# Recognition of a STAS domain protein by a nanobody

A protein surface that mixes aliphatic side chains with charged ones poses two problems at once: a partner must cover the hydrocarbon without stranding polar groups away from water. Such a site occurs on a STAS domain-containing protein from Nocardia, where valines, leucines and alanines lie among arginines on a largely helical surface.

The target, possibly one domain of the full protein: MTDFRSTSRVSATGATPTCVIAGEIDIRTVEGFRSTLLGALRSGEPAIVDLTRVTFFGVAGLRALVEARDYAAAQQISMWIIGSHCVERLLVVAGLGDDFGIRR

The starting nanobody (VHH): QVQLQESGGGLVAAGGSLRLSCAASGNVSRIILTGWYRQAPGKERELVASIYKAGVTDYADSVKGRFTISRDNAKNTVYLAMASLKPEDTAVYYCAAVSLDGSGDSLKGPDDVDYWGQGTQVTVSS

In silico complex, binder last:
């Protein structure tokens, strides 16, 4: 059974909140992932999505990221991701390596 | 929607070569992963080779060094060049794709595939 977890961390005053996601993102967990991404964007405030603890990232997760990016662009919301090796690899091999604001 | 059309199968002597083609039509810009499965009589479909949109490839151990997957983006066609064919390679070969518009996750299992071709028979005589 795959496992998916998310938390939000409130950082120092004035800082962009970080949505931390861990575990495996696949067809079984992607709905929770998608809801978390869109939820982080619904306030209209900039979002940092920390995927560094994601241990598997399949095409289902990629679809959710693309959906979130398109939503953010349409709403003029800034979104950045901090990727793990598996997330960044999938973006590159899918031809989307330059399509996201990746931060370190 | 995506349509996949295989061609190039046939009968070939052991040690020979064939090249399979999978032409994709429809909303092809959203395809990110394409591959070849095969199904021998009485066996389950197995992944033979895959290629990502960016050109990264992967192969089953049984075909490494003998088969080469490639793509022609201008023709929306993926090829499987098969060399040093063995009777064990006899199977129906299916083109398979995963698309951003679908629900599939990978080519690691047939249940995760978004689109299938109709299949093309490869028969390797001893």
């Amino acid at each position: 059974m795959t496992d998916f977890r998310s938390t939000s961390r409130v950082s120092a005053t004035g800082a962009t909140p970080t949505c931390v996601i861990a575990g495996e993102i696949d067809i079984r967990t992607v709905e929770g992932f998608r809801s978390t991404l869109l939820g982080a964007l619904r306030s209209g405030e900039p979002a940092i999505v920390d995927l560094t603890r994601v241990t598997f990232f399949g095409v289902a997760g990629l679809r959710a990221l693309v959906e979130a990016r398109d939503y953010a662009a349409a709403q003029q919301i800034s979104m950045w991701i901090i990727g793990s090796h598996c997330v960044e690899r999938l973006l590159v091999v899918a031809g989307l390596g330059d399509d996201f604001g990746i931060r370190r | 929607q995506v349509q996949l059309q295989e061609s190039g199968g046939g009968l070939v002597a052991a040690g020979g070569s064939l090249r399979l083609s999978c032409a994709a039509s429809g909303n092809v810009s959203r395809i990110i992963l394409t591959g070849w499965y095969r199904q021998a009589p009485g066996k389950e479909r197995e992944l033979v080779a895959s290629i990502y949109k960016a050109g990264v490839t992967d192969y089953a151990d049984s075909v490494k060094g003998r088969f080469t997957i490639s793509r022609d983006n201008a023709k929306n066609t993926v090829y499987l060049a098969m060399a040093s064919l063995k009777p064990e390679d006899t199977a129906v070969y299916y083109c398979a794709a995963v698309s951003l518009d679908g629900s599939g996750d990978s080519l690691k299992g047939p249940d995760d595939v978004d689109y299938w071709g109709q299949g093309t028979q490869v028969t390797v005589s001893s």

Every structure here is modelled, and every effect on binding comes from calculation rather than experiment. Residues are numbered sequentially along each chain, not by an antibody scheme. Each design is built from and compared with the best so far, the incumbent, and its mutations are kept only if it takes that place.

1. G102Q and S103W alter the nanobody's CDR3 loop, where the Gly102 backbone hydrogen-bonds to target Arg63 and Ser103 grazes target Ile27 and Arg63. Predicted binding is greatly reduced. No reliable bound arrangement emerges; the larger side chains may disturb the loop, but their effects cannot be separated.

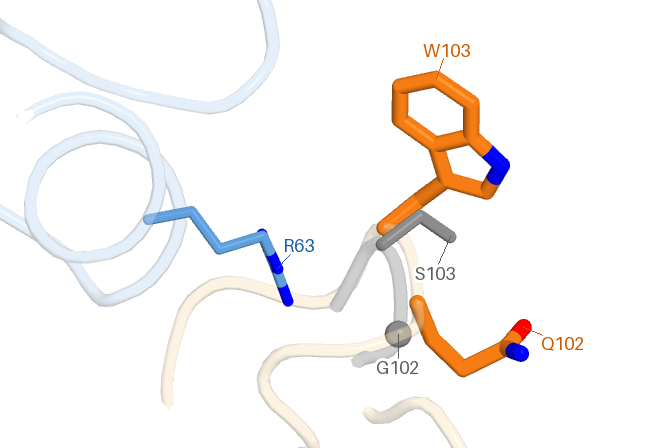
G102Q and S103W beside target Arg63, with old side chains gray, new ones orange and target residues blue. In every panel, a dashed line is a polar contact in that particular model; the description keeps to bonds found in a majority of the models.

2. L100D and D101Q replace CDR3 Leu100, which rests against target Leu62 and hydrogen-bonds through its backbone to Arg63, and Asp101, which only brushes that arginine. The design is expected to be a weaker binder. Its contacts are uncertain, though a carboxylate facing hydrocarbon is one plausible cost.

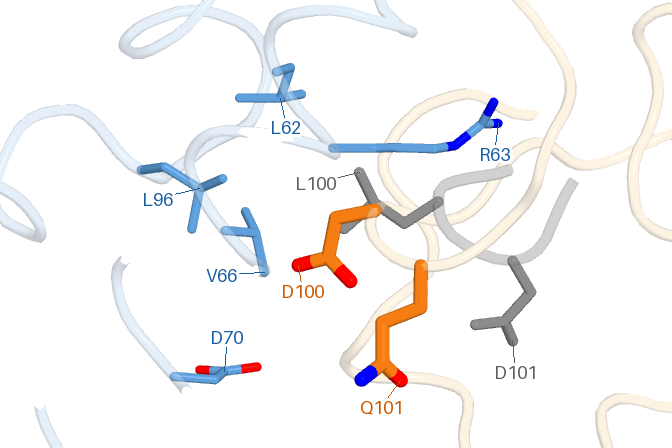
L100D and D101Q with target Leu62, Arg63, Val66, Asp70 and Leu96.

3. S103R puts a long cation in place of the serine that skims target Ile27 and Arg63. Predicted binding is essentially unchanged. The arginine makes the same marginal contacts, which suggests that it points mostly into solvent.

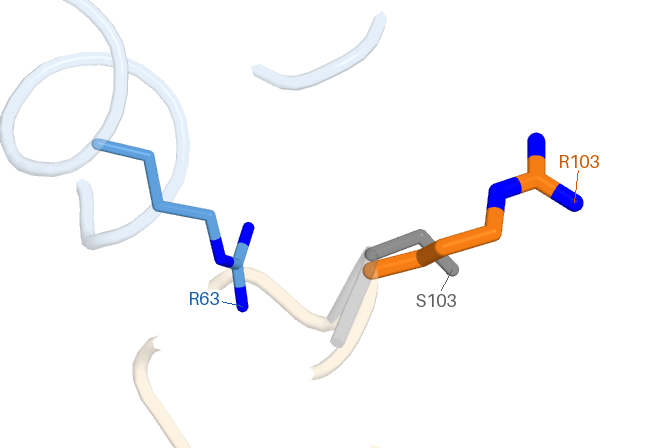
S103R near target Arg63.

4. S99K lengthens a CDR3 residue whose backbone hydrogen-bonds to target Arg63. This nanobody is predicted to bind more weakly. It cannot be placed with confidence, and either lysine's bulk or its charge could unsettle the loop.

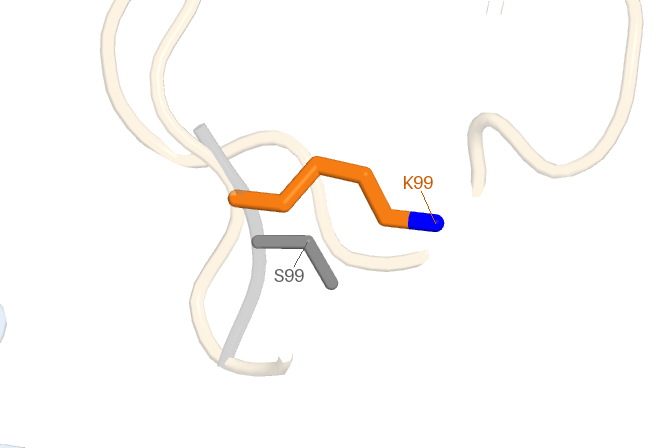
S99K, with no target residue close enough to be drawn.

5. G104M adds a side chain to another CDR3 residue that bonds to target Arg63 through its backbone. Predicted binding is reduced. The new geometry is unresolved, but the loop may need glycine's small size or conformational freedom here.

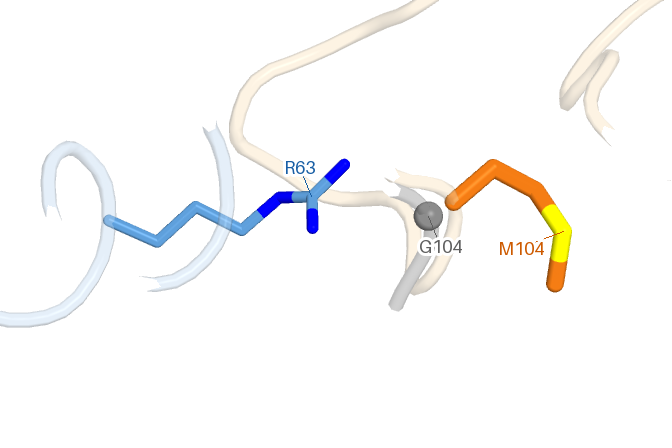
G104M beside target Arg63.

6. V56S substitutes a small polar residue for the CDR2 valine that lies against target Val93. Predicted binding stays about level. Serine has only glancing contact with target Arg89 and Val93, so close packing here appears dispensable.

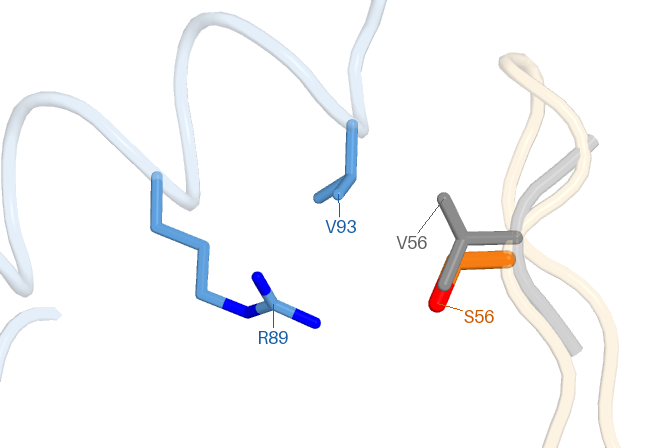
V56S with target Arg89 and Val93.

7. L100N and D114E change the leucine that meets target Leu62 and the CDR3 aspartate that forms a salt bridge with target Arg63. A much weaker binder is expected. The model offers no dependable contacts; lost nonpolar surface and a displaced carboxylate are both possible causes.

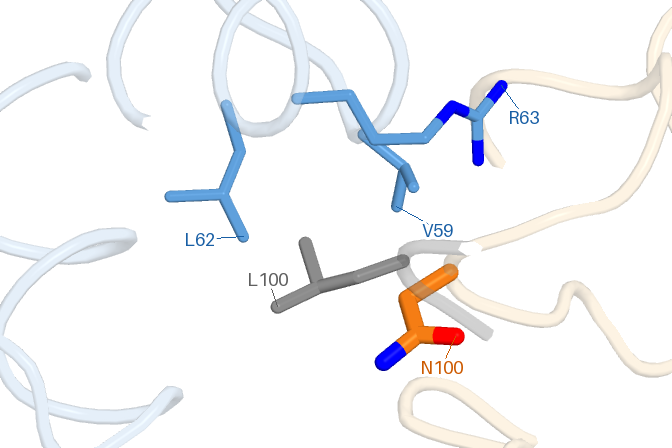
L100N with target Val59, Leu62 and Arg63.

8. V98L enlarges the CDR3 valine that sits against target Val59. Predicted binding is improved, and this design becomes the incumbent. Leu98 has no consistent target contact, while nanobody Asp105 loses its packing against target Gly58 and its backbone-to-backbone hydrogen bond with Val59. These contacts do not explain the gain, which may come from how the loop settles.

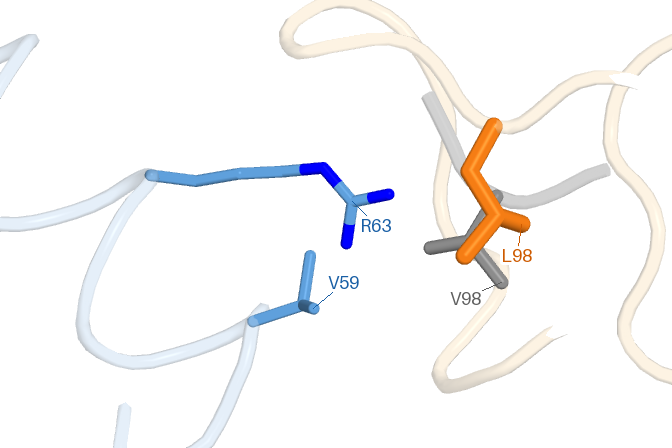
V98L with target Val59 and Arg63.

9. K53R and D105L replace the CDR2 lysine lying against target Ala94 and the CDR3 aspartate that now only skirts target Val59 and Ala60. The design is predicted to bind more tightly, and both mutations join V98L in the incumbent. Arg53 keeps the Ala94 contact, Leu105 meets target Ile27, and nanobody Arg30 comes near the like-charged target Arg69. Trading an underused carboxylate for a nonpolar contact could help, although neither mutation is tested alone.

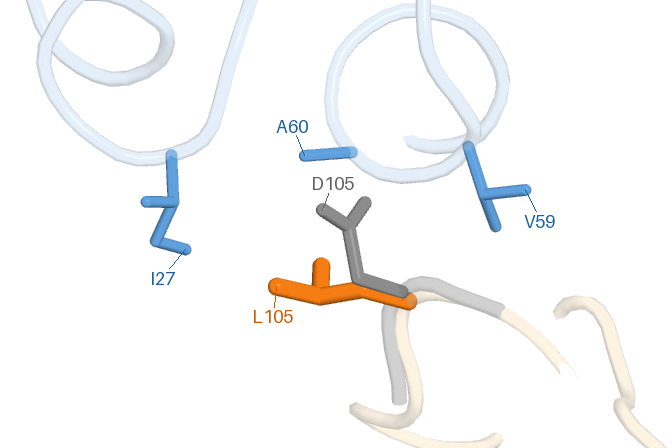
D105L with target Ile27, Val59 and Ala60.

10. S99D and L105W alter the serine whose backbone bonds to target Arg63 and the leucine against target Ile27. Predicted binding is sharply reduced. Both new residues keep those contacts, nanobody Arg53 gains a hydrogen bond to the target Ala94 backbone, and nanobody Arg30 is no longer near target Arg69. However, the nanobody's Leu100 backbone loses its bond to target Arg63, suggesting a loop distortion that outweighs these apparent gains.

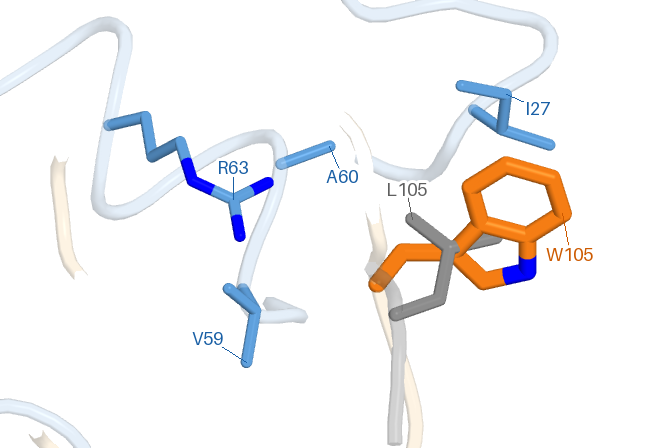
L105W with target Ile27, Val59, Ala60 and Arg63.

11. G102H and L105R replace a glycine bonded to target Arg63 and the leucine that contacts target Ile27. The result is expected to be a far weaker binder. Its placement is uncertain; crowding at position 102 or added positive charge near Arg63 might be responsible.

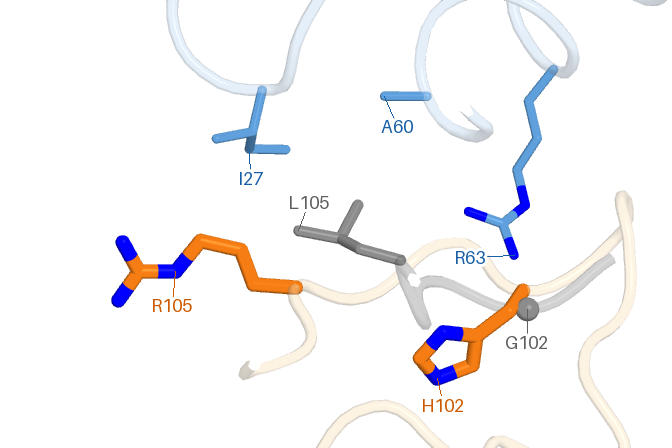
G102H and L105R laid onto the earlier design's pose, with target Ile27, Ala60 and Arg63.

12. S99Y and L100D change adjacent residues whose backbones bond to target Arg63, the leucine also touching target Leu62. Predicted binding is greatly reduced. No trustworthy complex is obtained, and both aromatic bulk at 99 and charge at 100 could contribute.

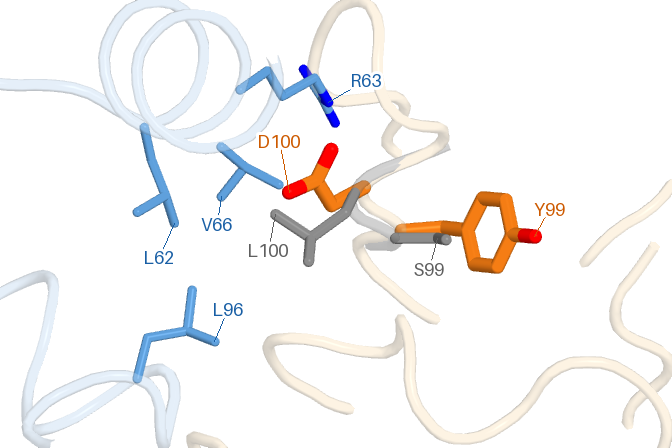
S99Y and L100D laid onto the earlier design's pose, with target Leu62, Arg63, Val66 and Leu96.

13. L100M exchanges the leucine against target Leu62 for an unbranched nonpolar residue. The nanobody is predicted to bind much more weakly. With no well-defined complex, the reason is tentative, but hydrophobicity alone seems insufficient: leucine's branched shape may matter too.

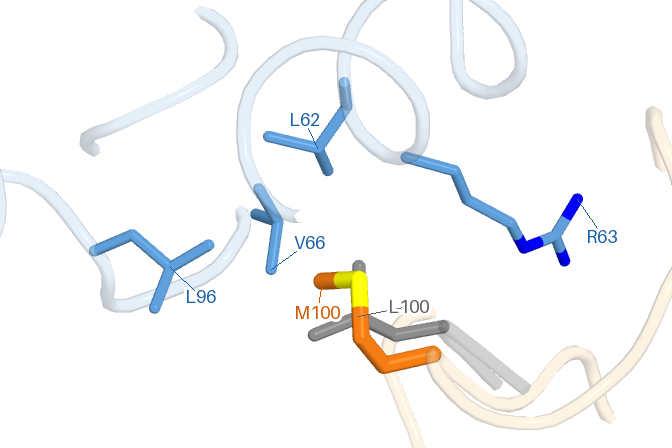
L100M with target Leu62, Arg63, Val66 and Leu96.

14. V56G removes the CDR2 side chain that leans on target Val93. Predicted binding is reduced. Glycine makes no lasting target contact. Since serine is tolerated, a small side chain may be enough to preserve some contact or restrain the backbone, whereas glycine would do neither.

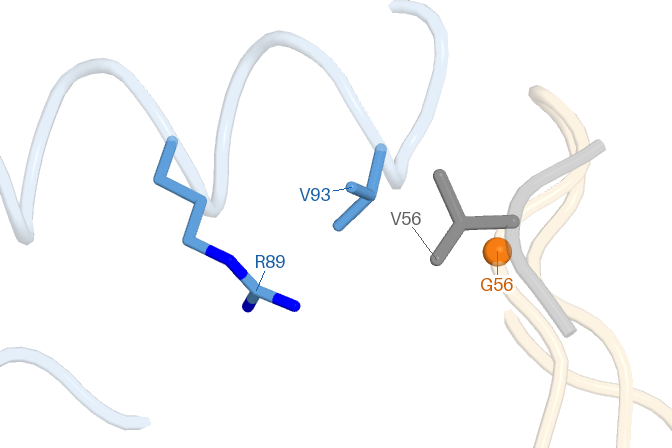
V56G with target Arg89 and Val93.

15. L100D, this time alone, puts a carboxylate in place of the leucine touching target Leu62. A far weaker binder is expected. The bound geometry is again uncertain, but the loss now belongs to one mutation. Together with the methionine result, it suggests that this patch favors both the shape and the nonpolar character of leucine.

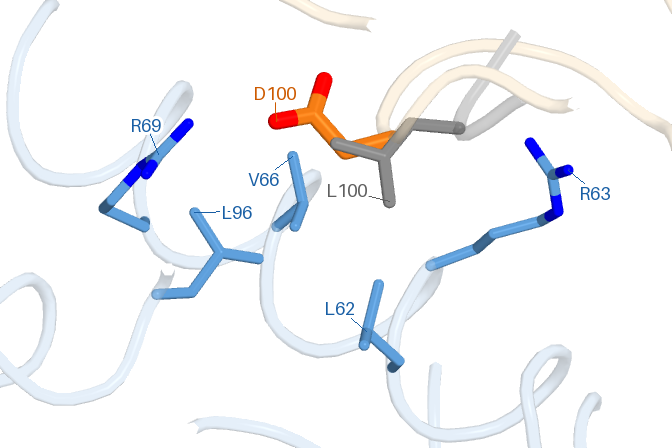
L100D with target Leu62, Arg63, Val66, Arg69 and Leu96.

16. Y52W enlarges the CDR2 aromatic residue that rests on target Val93. Predicted binding is improved, and the mutation enters the incumbent. Trp52 retains Val93 and also reaches target Leu90, so the broader indole ring probably covers more of the helix's aliphatic surface.

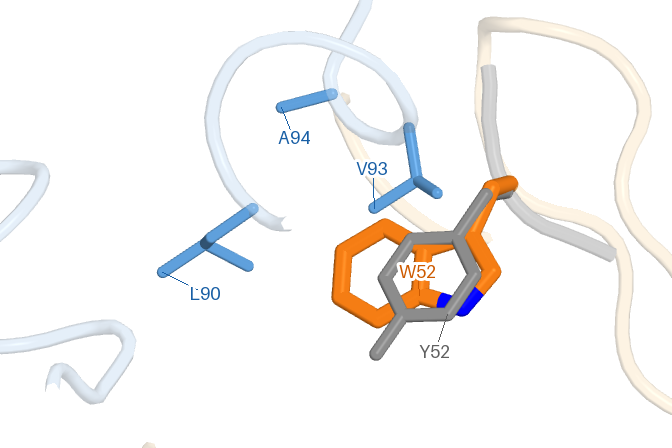
Y52W with target Leu90, Val93 and Ala94.

17. S103D introduces a negative charge at the serine that lightly touches target Arg63. Predicted binding is about the same, and the incumbent stands. Aspartate also just brushes the arginine and forms no salt bridge. Tolerance of either charge suggests that position 103 is largely exposed.

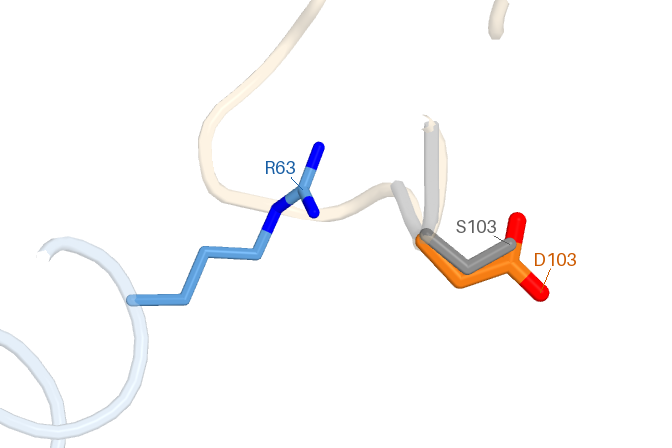
S103D near target Arg63.

The best design overall is design 16, which carries Y52W, K53R, V98L and D105L. It is predicted to bind far more tightly than the starting nanobody, and its interface is modelled with confidence.

Its sequence: QVQLQESGGGLVAAGGSLRLSCAASGNVSRIILTGWYRQAPGKERELVASIWRAGVTDYADSVKGRFTISRDNAKNTVYLAMASLKPEDTAVYYCAALSLDGSGLSLKGPDDVDYWGQGTQVTVSS

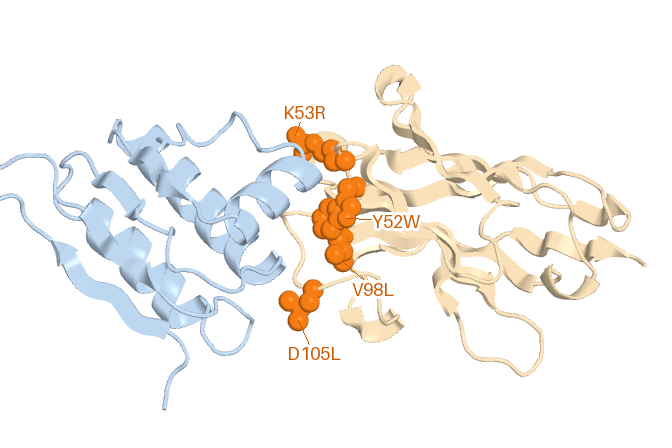
The whole final complex, with the target pale blue, the nanobody pale orange and side chains that differ from the start as orange spheres.

The predictions favor a binder that surrounds target Arg63 with backbone hydrogen bonds, here from Ser99, Leu100, Gly102 and Gly104, and pairs its charge with Asp114. Small residues appear to suit positions 99, 102 and 104, although 102, like 114, is changed only alongside another mutation. Position 100 favors leucine, which in the final model fits against target Leu62, Val66 and Leu96.

A second, mostly nonpolar contact favors a broad aromatic at binder position 52, spanning target Leu90 and Val93. Binder Ala54 packs against Val93 and shares a backbone hydrogen bond with it, while binder Ile32 meets target Ala94. Position 56 accepts valine or serine, and position 103 accepts either charge. Leu98 and the pair Arg53 and Leu105 are also favored, though none is among the final model's main contacts. The predictions argue against replacing Leu100, even with methionine, against glycine at 56, and against adding bulk where the CDR3 backbone holds target Arg63.